The binder covers a surface of the REDY-like protein HapK, from Atribacterota, where helices lie beside strands and loops. The helices offer exposed hydrophobic side chains among charged ones, and the strands offer backbone groups for hydrogen bonding.

Target sequence: MKQMQVIINLFNLKPGADAEEFKKWSKKVDQRTAPSQKGVYSLKVVELKKNDKGVNYQFAEIIKVLSNEAWEEALKTDEMIEVVKQWGKWGDSSSLVSWYGDLF

Starting binder, a nanobody: QVQLVESGGGLVQPGGSLRLSCAASGFHIVYASMGWYRQAPGKQRELVARFAINDPNNYADSVKGRFTISGDNAKNTVYLQMNSLKPEDTAVYYCNAKRLFPLFSFGKDDYWGQGTQVTVSS

Modelled complex:
């Protein structure tokens, strides 16, 4: 029986960052590169519209993986290192909050 | 497991140069803020230089223009090039890694190396 895990990242962009440029890059580069890695099934990014608790994040990143271990191995590849460097043009790494868990 | 291993310390005359290396394992340096700290006998540990791939480098005032922090992604190594060394630079130099990107295997907020001695003396 296959068990998948999901990484959930919440983050904001840097002040003054171009959100439309980020979204185009994310679709063409991040969301295509991550699933090419071993044990990474999909990476999707959601632009968050509302939060009923007053906690504000601009984006959620949802990554379906074989396991967190597979995800962390993918992060060691040259391709993913380059993607994360490019993400840093827009992304505010200090805002980033992450979980992983079992998909049921 | 996260490990940081410093090297390149030693004895050097005033005006000389040294290059410190910090080899990281268990994570890639792109996912962290990497820093060099130093501690002289009887003094508190102080920041010397800090590097994060997406942020400008940060230097202590006492080393600006003389020291340069840099990274080599292929070797997963951070360097501190120290030029125009002065006796006041004598200290144990420590590598530090602070998590920027969420890596769950990076279980603490930060990690420290064992330190490498730099002695600037005639």
């Amino acid at each position: 029986m296959k068990q998948m895990q999901v990484i959930i990242n919440l983050f904001n962009l840097k002040p003054g960052a171009d959100a439309e440029e980020f979204k185009k890059w994310s679709k063409k580069v991040d969301q295509r590169t991550a699933p090419s890695q071993k044990g990474v099934y999909s990476l999707k990014v959601v632009e968050l519209k509302k939060n009923d608790k007053g906690v504000n994040y601009q984006f959620a990143e949802i990554i379906k993986v074989l396991s967190n271990e597979a995800w962390e191995e993918a992060l060691k590849t040259d391709e993913m290192i380059e993607v994360v460097k490019q993400w840093g043009k827009w992304g505010d790494s200090s805002s980033l909050v992450s979980w992983y868990g079992d998909l049921f | 497991q996260v490990q940081l291993v410093e090297s390149g310390g030693g004895l050097v005359q005033p005006g000389g140069s040294l290059r410190l290396s910090c080899a990281a394992s268990g994570f890639h340096i792109v996912y962290a803020s990497m820093g060099w700290y130093r501690q002289a006998p009887g003094k508190q540990r102080e920041l010397v230089a800090r590097f994060a791939i997406n942020d400008p480098n940060n230097y202590a005032d006492s080393v600006k223009g003389r020291f340069t922090i840099s990274g080599d992604n292929a070797k997963n190594t951070v360097y501190l090039q120290m030029n125009s060394l002065k006796p006041e630079d004598t200290a144990v130099y420590y590598c530090n890694a602070k998590r920027l990107f969420p890596l769950f295997s990076f279980g603490k907020d930060d990690y420290w190396g064992q330190g490498t001695q730099v002695t600037v003396s005639s």

Residues are numbered sequentially along each chain, without an antibody numbering scheme. Swapped residues always belong to the binder, mostly to its binding loops, CDR1 to CDR3. Every structure and binding change here is computed by a model, not measured. The starting design is our first running best.

## Mutant 1

We begin with Tyr31Phe and Phe101Arg. Tyr31, in CDR1, hydrogen bonds to the backbone of target Leu75 and lies against Leu75 and Val84. Phe101, in CDR3, contacts target Leu75 and Leu96. Scored against the running best, the mutant's predicted binding is far worse. The model finds no reliable placement. A charge among leucines is a plausible cause, though the lost hydroxyl may contribute.

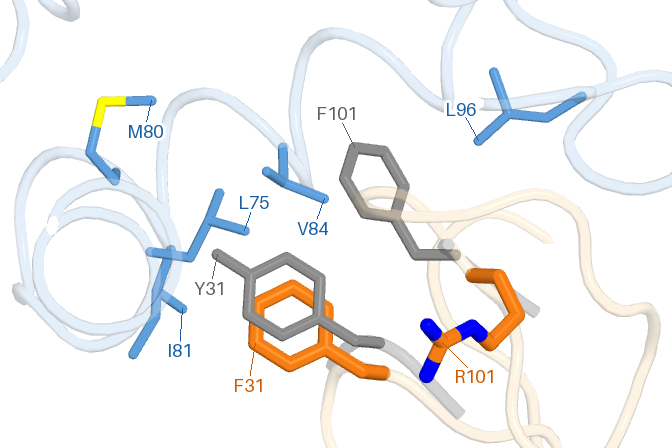
Tyr31Phe and Phe101Arg near target Leu75, Val84 and Leu96, with old side chains gray, new ones orange and target residues blue. Throughout, dashed lines are the polar contacts of just the one model drawn; the description keeps to bonds found in a majority of the models.

## Mutant 2

Tyr31Ile comes with Leu103Gln and Ser105Tyr. Tyr31 contacts the target's Leu75 and Val84, while in CDR3 Leu103 leans on target Glu72 and Ser105 hydrogen bonds to it. These swaps probably impair binding severely. No dependable complex emerges, so contacts cannot tell us which is responsible.

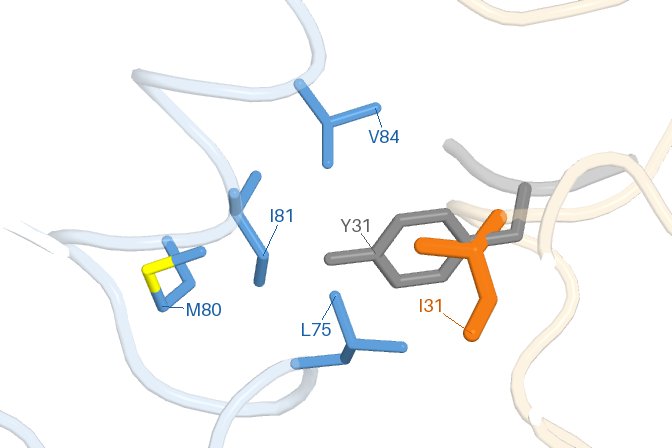
Tyr31Ile beside target Leu75, Ile81 and Val84.

## Mutant 3

Tyr31Phe returns, with Leu100Asn and Phe101Met. Tyr31 and Phe101 share target Leu75, and Leu100 grazes target Ser93. According to the prediction, the binder becomes far worse at holding the target. Its position is again uncertain. Methionine is hydrophobic but lacks a flat ring, which may matter, though the other swaps cloud the comparison.

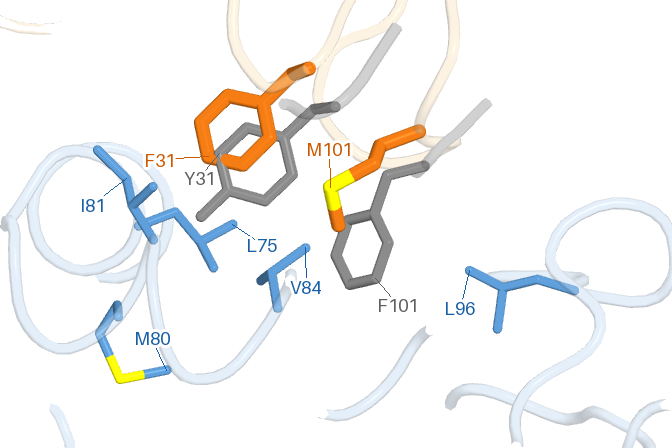
Tyr31Phe and Phe101Met near target Leu75, Val84 and Leu96.

## Mutant 4

The swaps are Asn54Gln, Phe104Pro and Phe106Asp. Asn54, in CDR2, rests on target Gly88. Phe104 covers target Ser98, Trp99 and Tyr100 and makes a backbone hydrogen bond to Glu72. Phe106 has no lasting contact. Introduce all three and we get a predicted improvement in binding, so they carry forward.

Gln54 keeps target Gly88, adds a backbone hydrogen bond to Lys14 and bonds to the backbone of Lys85, perhaps thanks to its longer reach. Pro104 sits against target Asn68, Glu72 and Tyr100 and may stiffen the loop. Asp106 has no steady partner.

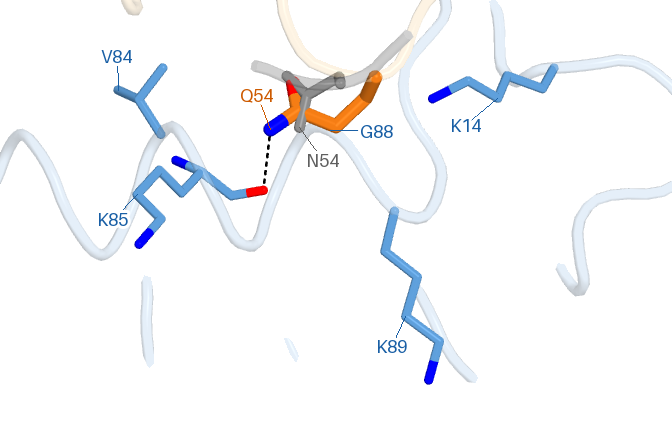
Asn54Gln beside target Lys14, Lys85 and Gly88.

## Mutant 5

Ala52Val and Asn58Lys both lie in CDR2. Ala52 only brushes target Ser93, and Asn58 makes no regular contact. Compared with the running best, this mutant's computed binding is better, and both swaps stay.

Neither new residue adds a contact. Elsewhere, binder Phe101 regains target Leu96, lost in mutant 4, while binder Asp55 loses a hydrogen bond to target Ser93. The contacts do not clearly explain the gain.

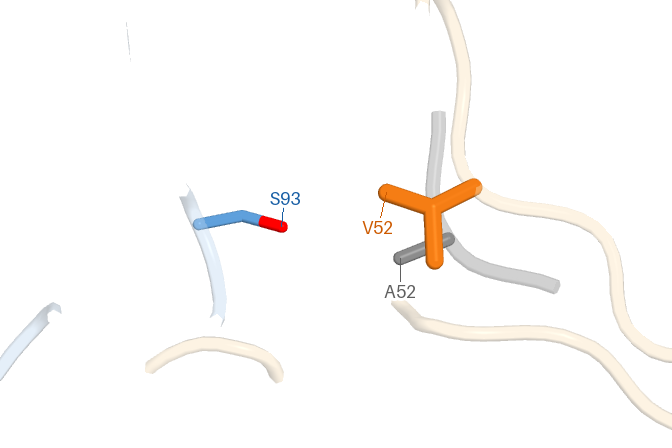
Ala52Val near target Ser93.

## Mutant 6

Next come Gln54Arg and Leu100Met. Gln54 bonds to target Lys14 and Lys85 and lies against Gly88 and Lys89; Leu100 now rests on target Ser93. The pair probably weakens binding.

Arg54 keeps both bonds but leaves target Lys89, and Met100 moves to target Trp87. Binder Leu103 and Ser105 release target Glu72, although binder Arg99 gains a salt bridge to it. Arginine may sit poorly among lysines, but the rearrangement is too broad to be sure.

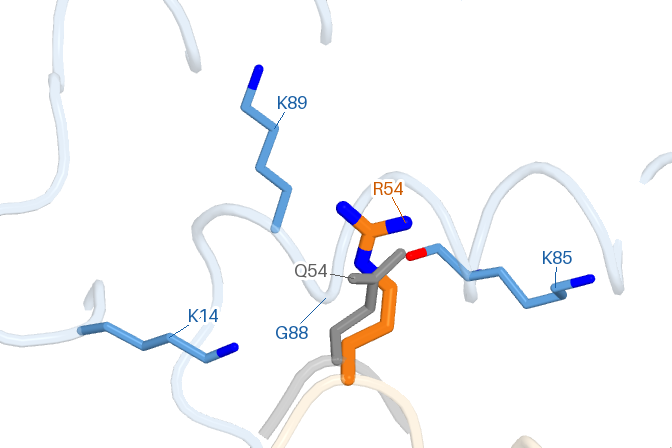
Gln54Arg beside target Lys14, Lys85, Gly88 and Lys89.

## Mutant 7

Here we have Tyr31Ser and Pro102Ser. Tyr31 bonds to the backbone of target Leu75 and covers Leu75, Ile81 and Val84. Pro102 makes a backbone hydrogen bond to target Tyr100. The prediction has the binder holding the target better, making this the running best.

Ser31 scarcely reaches the target. Ser102 hydrogen bonds to target Glu72 and, through its backbone, to Ser98. Binder Phe101 gains backbone bonds to target Asn9 and Trp71, and binder Arg99 forms a salt bridge with target Glu72. Removing a bulky ring and freeing the backbone of proline's constraint may together let CDR3 settle more closely.

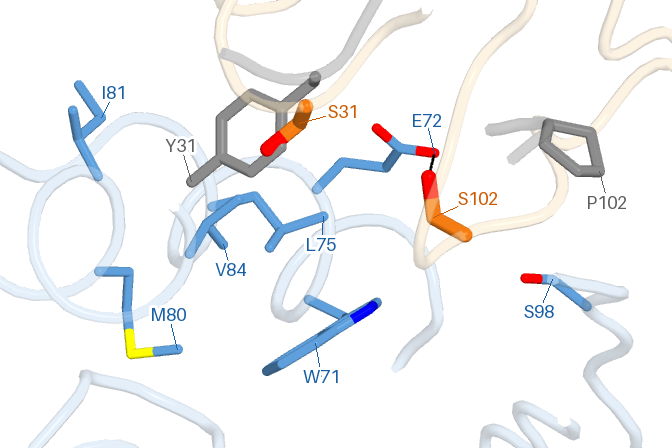
Tyr31Ser and Pro102Ser near target Glu72, Leu75, Val84 and Ser98.

## Mutant 8

Consider Asp55Gln, Leu100Ala and Ser105Glu. Asp55 now forms a salt bridge with target Lys14, Leu100 rests on target Leu96, and Ser105 skims target Asn68 and Tyr100. Make these swaps and the result is a steep predicted decline in binding. The model cannot settle on a complex. Losing both a charge pair and a hydrophobic contact could account for that.

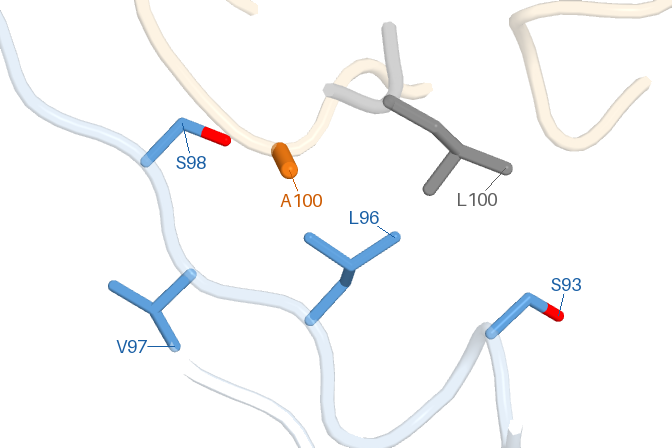
Leu100Ala, laid onto the earlier design's pose, near target Ser93 and Leu96.

## Mutant 9

This mutant carries His28Trp, Arg99Asn and Ser102Thr. His28, in CDR1, lies on target Ile81. Arg99 and Ser102 both engage target Glu72, and Ser102 also bonds to target Ser98. Its binding is predicted to fall far below the running best's. No trustworthy pose remains. Neutral asparagine cannot make arginine's salt bridge, which is one possible cause.

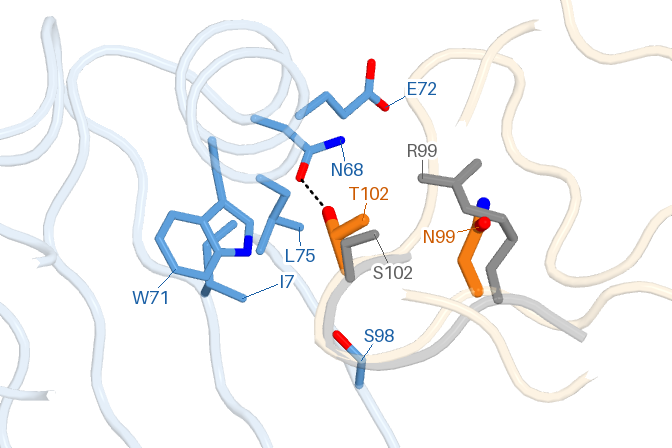
Ser102Thr and Arg99Asn near target Trp71, Glu72 and Ser98.

## Mutant 10

Leu103Ser and Ser105Leu trade side chains within CDR3. Leu103 now covers target Ser98, Trp99 and Tyr100, with a backbone bond to Asn68; Ser105 has only glancing contacts. The exchange probably impairs binding.

Ser103 hardly meets target Tyr100, and Leu105 finds no stable partner. The backbone bonds from binder Phe101 to target Asn9 and binder Ser102 to target Ser98 vanish. Leucine at 103 seems to anchor its neighbours.

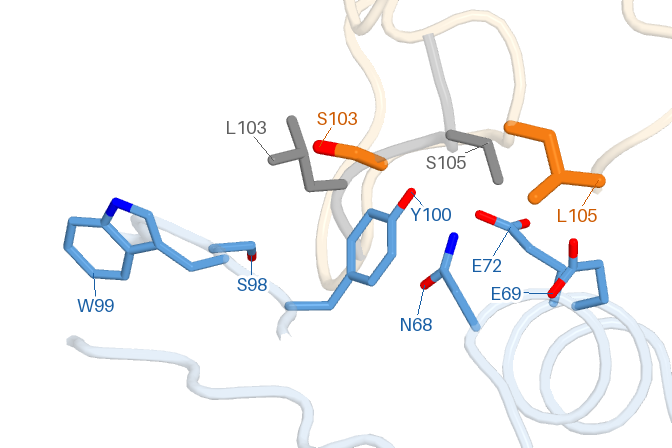
Leu103Ser and Ser105Leu near target Asn68, Ser98, Trp99 and Tyr100.

## Mutant 11

Ser31Tyr joins Gln54Gly and Leu103Ser. Ser31 grazes target Leu75 and Val84, Gln54 spans target Lys14, Lys85 and Gly88, and Leu103 covers the strand around target Trp99. According to the model, the binder holds the target far less well.

Tyr31 recovers its old contacts, but Gly54 keeps only the backbone bond to target Lys14, and Ser103 disengages. Binder Phe101 loses both backbone bonds. The restored ring apparently cannot offset these losses.

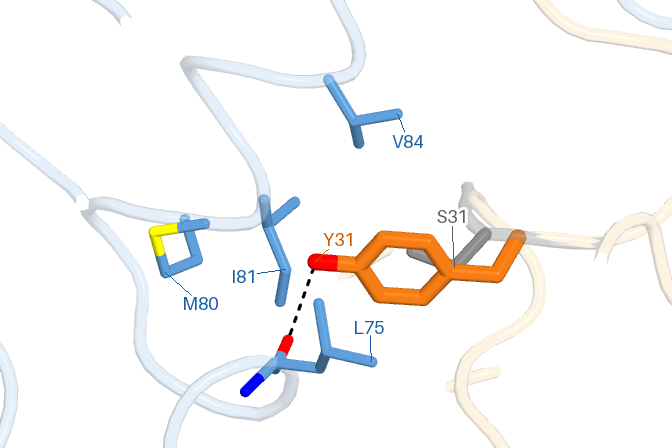
Ser31Tyr beside target Leu75, Ile81 and Val84.

## Mutant 12

Take Leu103Glu and Pro104Leu. Leu103 lies across target Ser98 to Tyr100, while Pro104 lightly touches target Asn68, Glu72 and Tyr100. Introduce the pair and predicted binding declines sharply.

Glu103 retains target Tyr100 and the bond to Asn68 but loses Ser98 and Trp99. Leu104 leans on target Glu72. A carboxylate likely suits this aromatic patch poorly, and losing proline may loosen the loop.

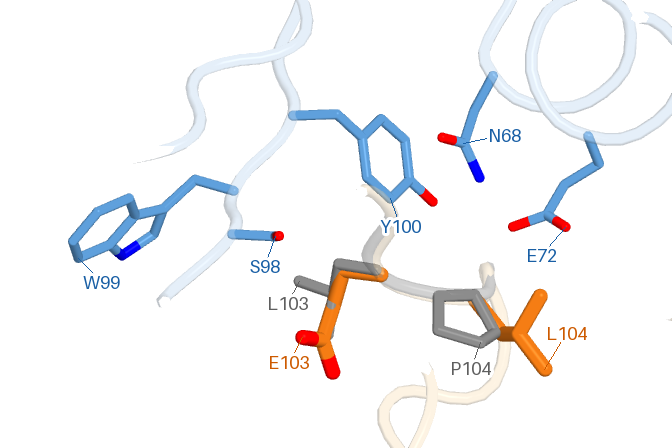
Leu103Glu and Pro104Leu near target Glu72, Trp99 and Tyr100.

## Mutant 13

Arg99Tyr and Ser105Gln replace the salt bridge partner of target Glu72 and a residue that skims target Asn68 and Tyr100. Set against the running best, the mutant is predicted to bind far worse.

Tyr99 only brushes target Glu72. Gln105 meets target Asn68 and Glu69 and makes a backbone bond to Glu72, but binder Ser102 loses both its bonds, and binder Asp55 nears the like charge of target Asp92. The added contacts seem a poor substitute for the network around Glu72.

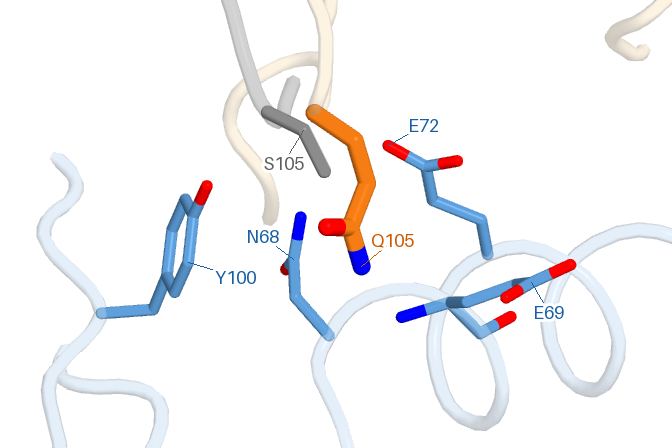
Ser105Gln beside target Asn68, Glu69 and Glu72.

## Mutant 14

The swaps are Asp55Trp, Ser102Thr and Leu103Phe. Asp55 pairs with target Lys14, Ser102 bonds to target Glu72 and Ser98, and Leu103 covers target Ser98 to Tyr100. Together the changes probably reduce binding.

Trp55 lies against target Lys14 and Asp92. Thr102 trades the bond to target Glu72 for contact with Leu75, and Phe103 misses target Trp99. Binder Ser105 gains hydrogen bonds, but binder Arg99 loses its salt bridge. Giving up both charge pairs likely outweighs the gains.

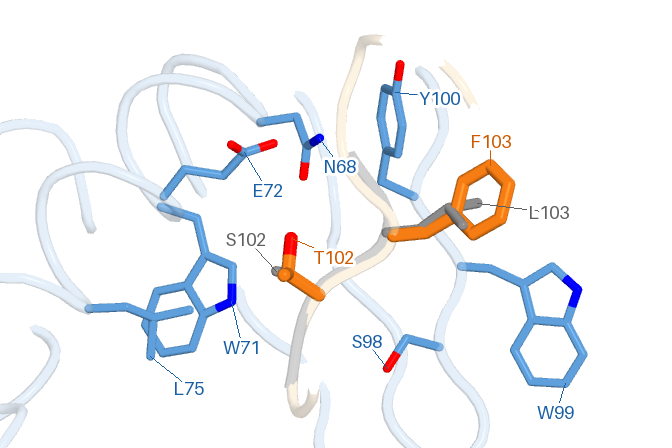
Leu103Phe and Ser102Thr near target Glu72, Leu75, Trp99 and Tyr100.

## Mutant 15

His28Tyr and Ser31Asn alter CDR1, where His28 rests on target Ile81 and Ser31 grazes target Leu75 and Val84. The prediction makes this binder much worse at holding the target.

Tyr28 shifts to target Lys76, and Asn31 presses on Leu75. Binder Val30 loses target Lys85, and binder Ile53 takes over the bond to target Lys14 from Gln54. The larger side chains may displace both loops.

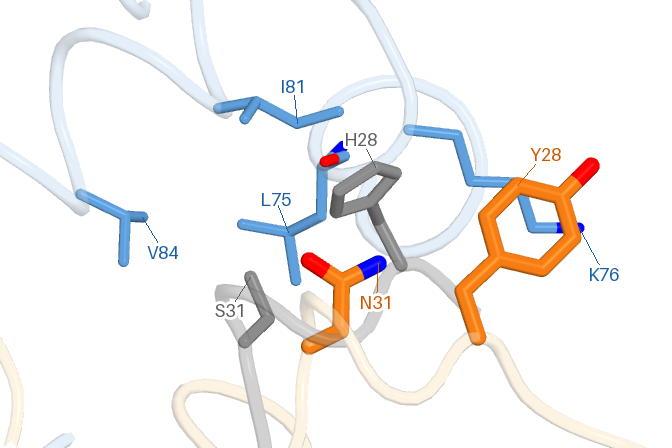
Ser31Asn and His28Tyr near target Leu75, Lys76 and Ile81.

## Mutant 16

Now come Ile53Thr, Leu100Met and Ser105Ala. Ile53 just reaches target Lys85, Leu100 lies on target Leu96, and Ser105 skims target Asn68 and Tyr100. Introduce these and we get essentially no predicted shift in binding, so the running best stands.

Thr53 settles against target Lys85, Met100 covers target Ser93 and Leu96, and Ala105 stays peripheral. These positions appear to tolerate modest changes.

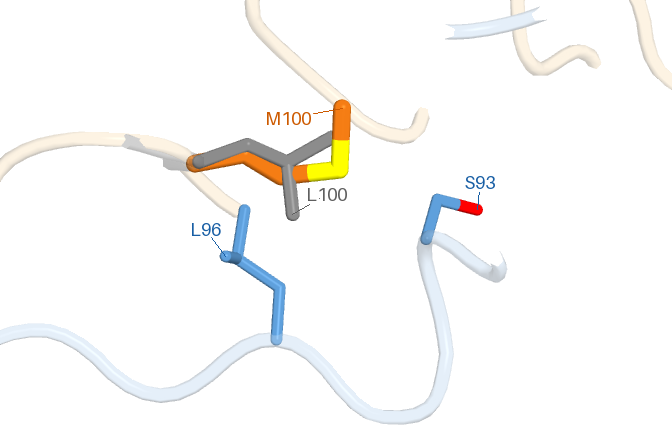
Leu100Met beside target Ser93 and Leu96.

## Mutant 17

Ser31Tyr is paired with Gln54Glu. Ser31 makes little contact, while Gln54 bonds to target Lys14 and to the backbone of Lys85. Judged against the running best, computed binding is far worse.

Tyr31 bonds to the backbone of target Leu75, Met80 and Ile81, yet binder Phe101 loses target Asn9 and Leu75, and binder Ser102 loses target Ser98. Glu54, whose side chain cannot donate a hydrogen bond, drops the bond to target Lys85. As in mutant 11, tyrosine may crowd CDR3, though position 54 changes both times.

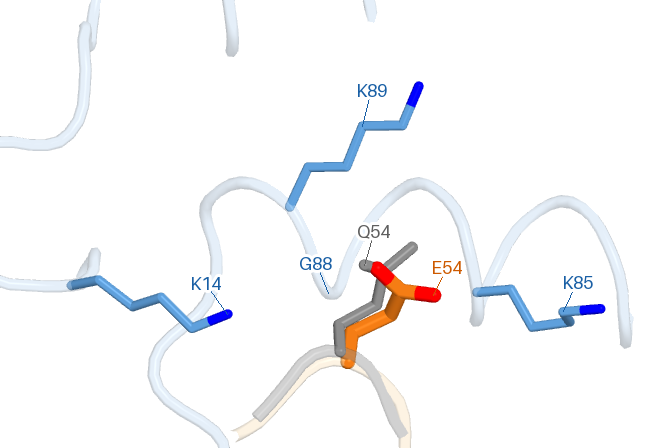
Gln54Glu beside target Lys14, Lys85 and Gly88.

## Mutant 18

Here the swaps are Val52Leu and Phe101Ile. Val52 brushes target Ser93. Phe101 nestles among target Leu75, Val84, Trp87 and Leu96, with backbone bonds to Asn9 and Trp71. The pair probably impairs binding greatly. The model offers no credible arrangement, as with every replacement of Phe101. This suggests that the hydrophobic pocket needs the ring, although the position never changes alone.

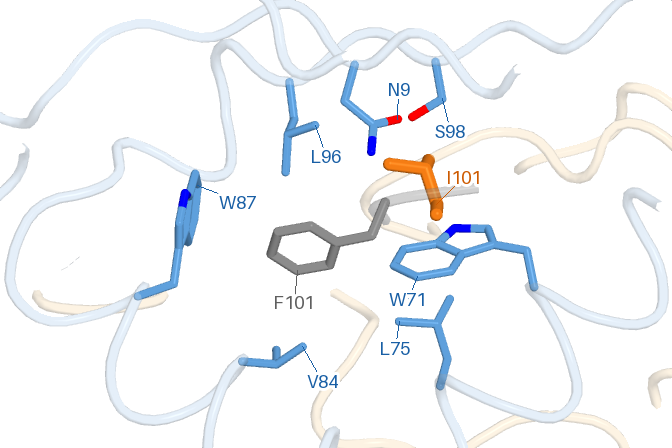
Phe101Ile, laid onto the earlier design's pose, among target Leu75, Val84, Trp87 and Leu96.

## Mutant 19

Val30Trp accompanies Ser102Asn. Val30, in CDR1, contacts target Ile81, Val84 and Lys85; Ser102 bonds to target Glu72 and Ser98. According to the prediction, the binder's hold becomes far weaker.

Asn102 keeps those bonds and adds target Asn68 and Trp71. Trp30 loses target Val84, and binder Gln54 loses target Lys14. Extra bulk may shift the binder, but the contacts do not explain so large a decline.

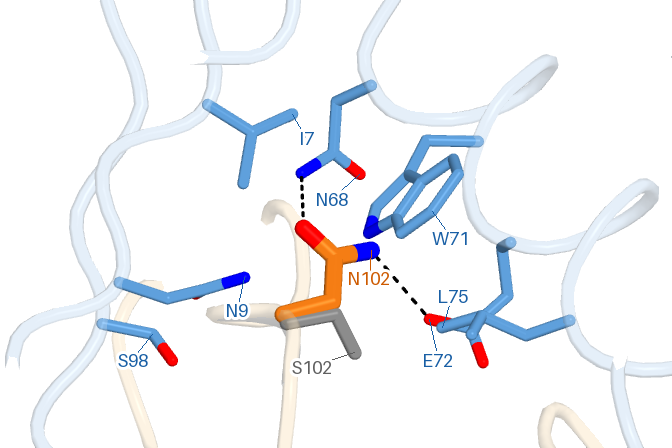
Ser102Asn near target Asn68, Trp71, Glu72 and Ser98.

## What the target wants

The best design overall is mutant 7, carrying Tyr31Ser, Ala52Val, Asn54Gln, Asn58Lys, Pro102Ser, Phe104Pro and Phe106Asp. It has a confidently modelled interface and far better predicted binding than the start.

Final sequence: QVQLVESGGGLVQPGGSLRLSCAASGFHIVSASMGWYRQAPGKQRELVARFVIQDPNKYADSVKGRFTISGDNAKNTVYLQMNSLKPEDTAVYYCNAKRLFSLPSDGKDDYWGQGTQVTVSS

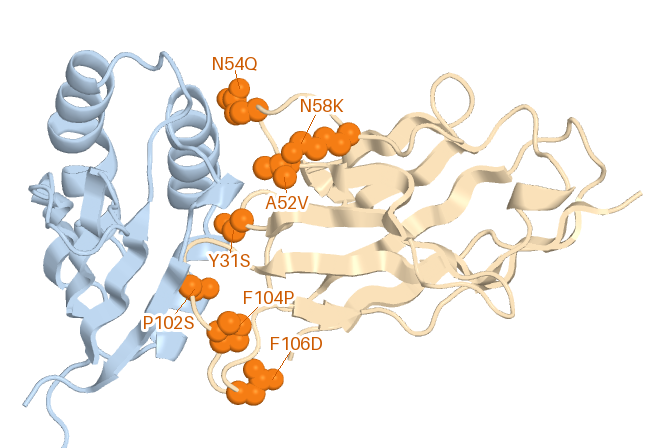
The final complex, with the target pale blue, the binder pale orange and side chains that differ from the start as orange spheres.

Because every mutant combines swaps, preferences at single positions are inferences. In CDR3, the predictions favor an aromatic Phe101 in the pocket of target Leu75, Val84, Trp87 and Leu96, and an aliphatic Leu103 across target Ser98 to Tyr100. They favor positive Arg99 and small, polar Ser102 at target Glu72, with leucine or methionine at 100 against target Leu96.

In CDR2, they favor a glutamine at 54 that can bond to the backbone of target Lys85, and negative Asp55 facing target Lys14. In CDR1, they favor His28 and compact Val30 on the helix at target Ile81, and a small residue at 31 alongside Ser102.

They argue against enlarging these CDR1 side chains, removing the ring at 101, placing a polar residue at 103 or a charge at 54, and giving up either salt bridge.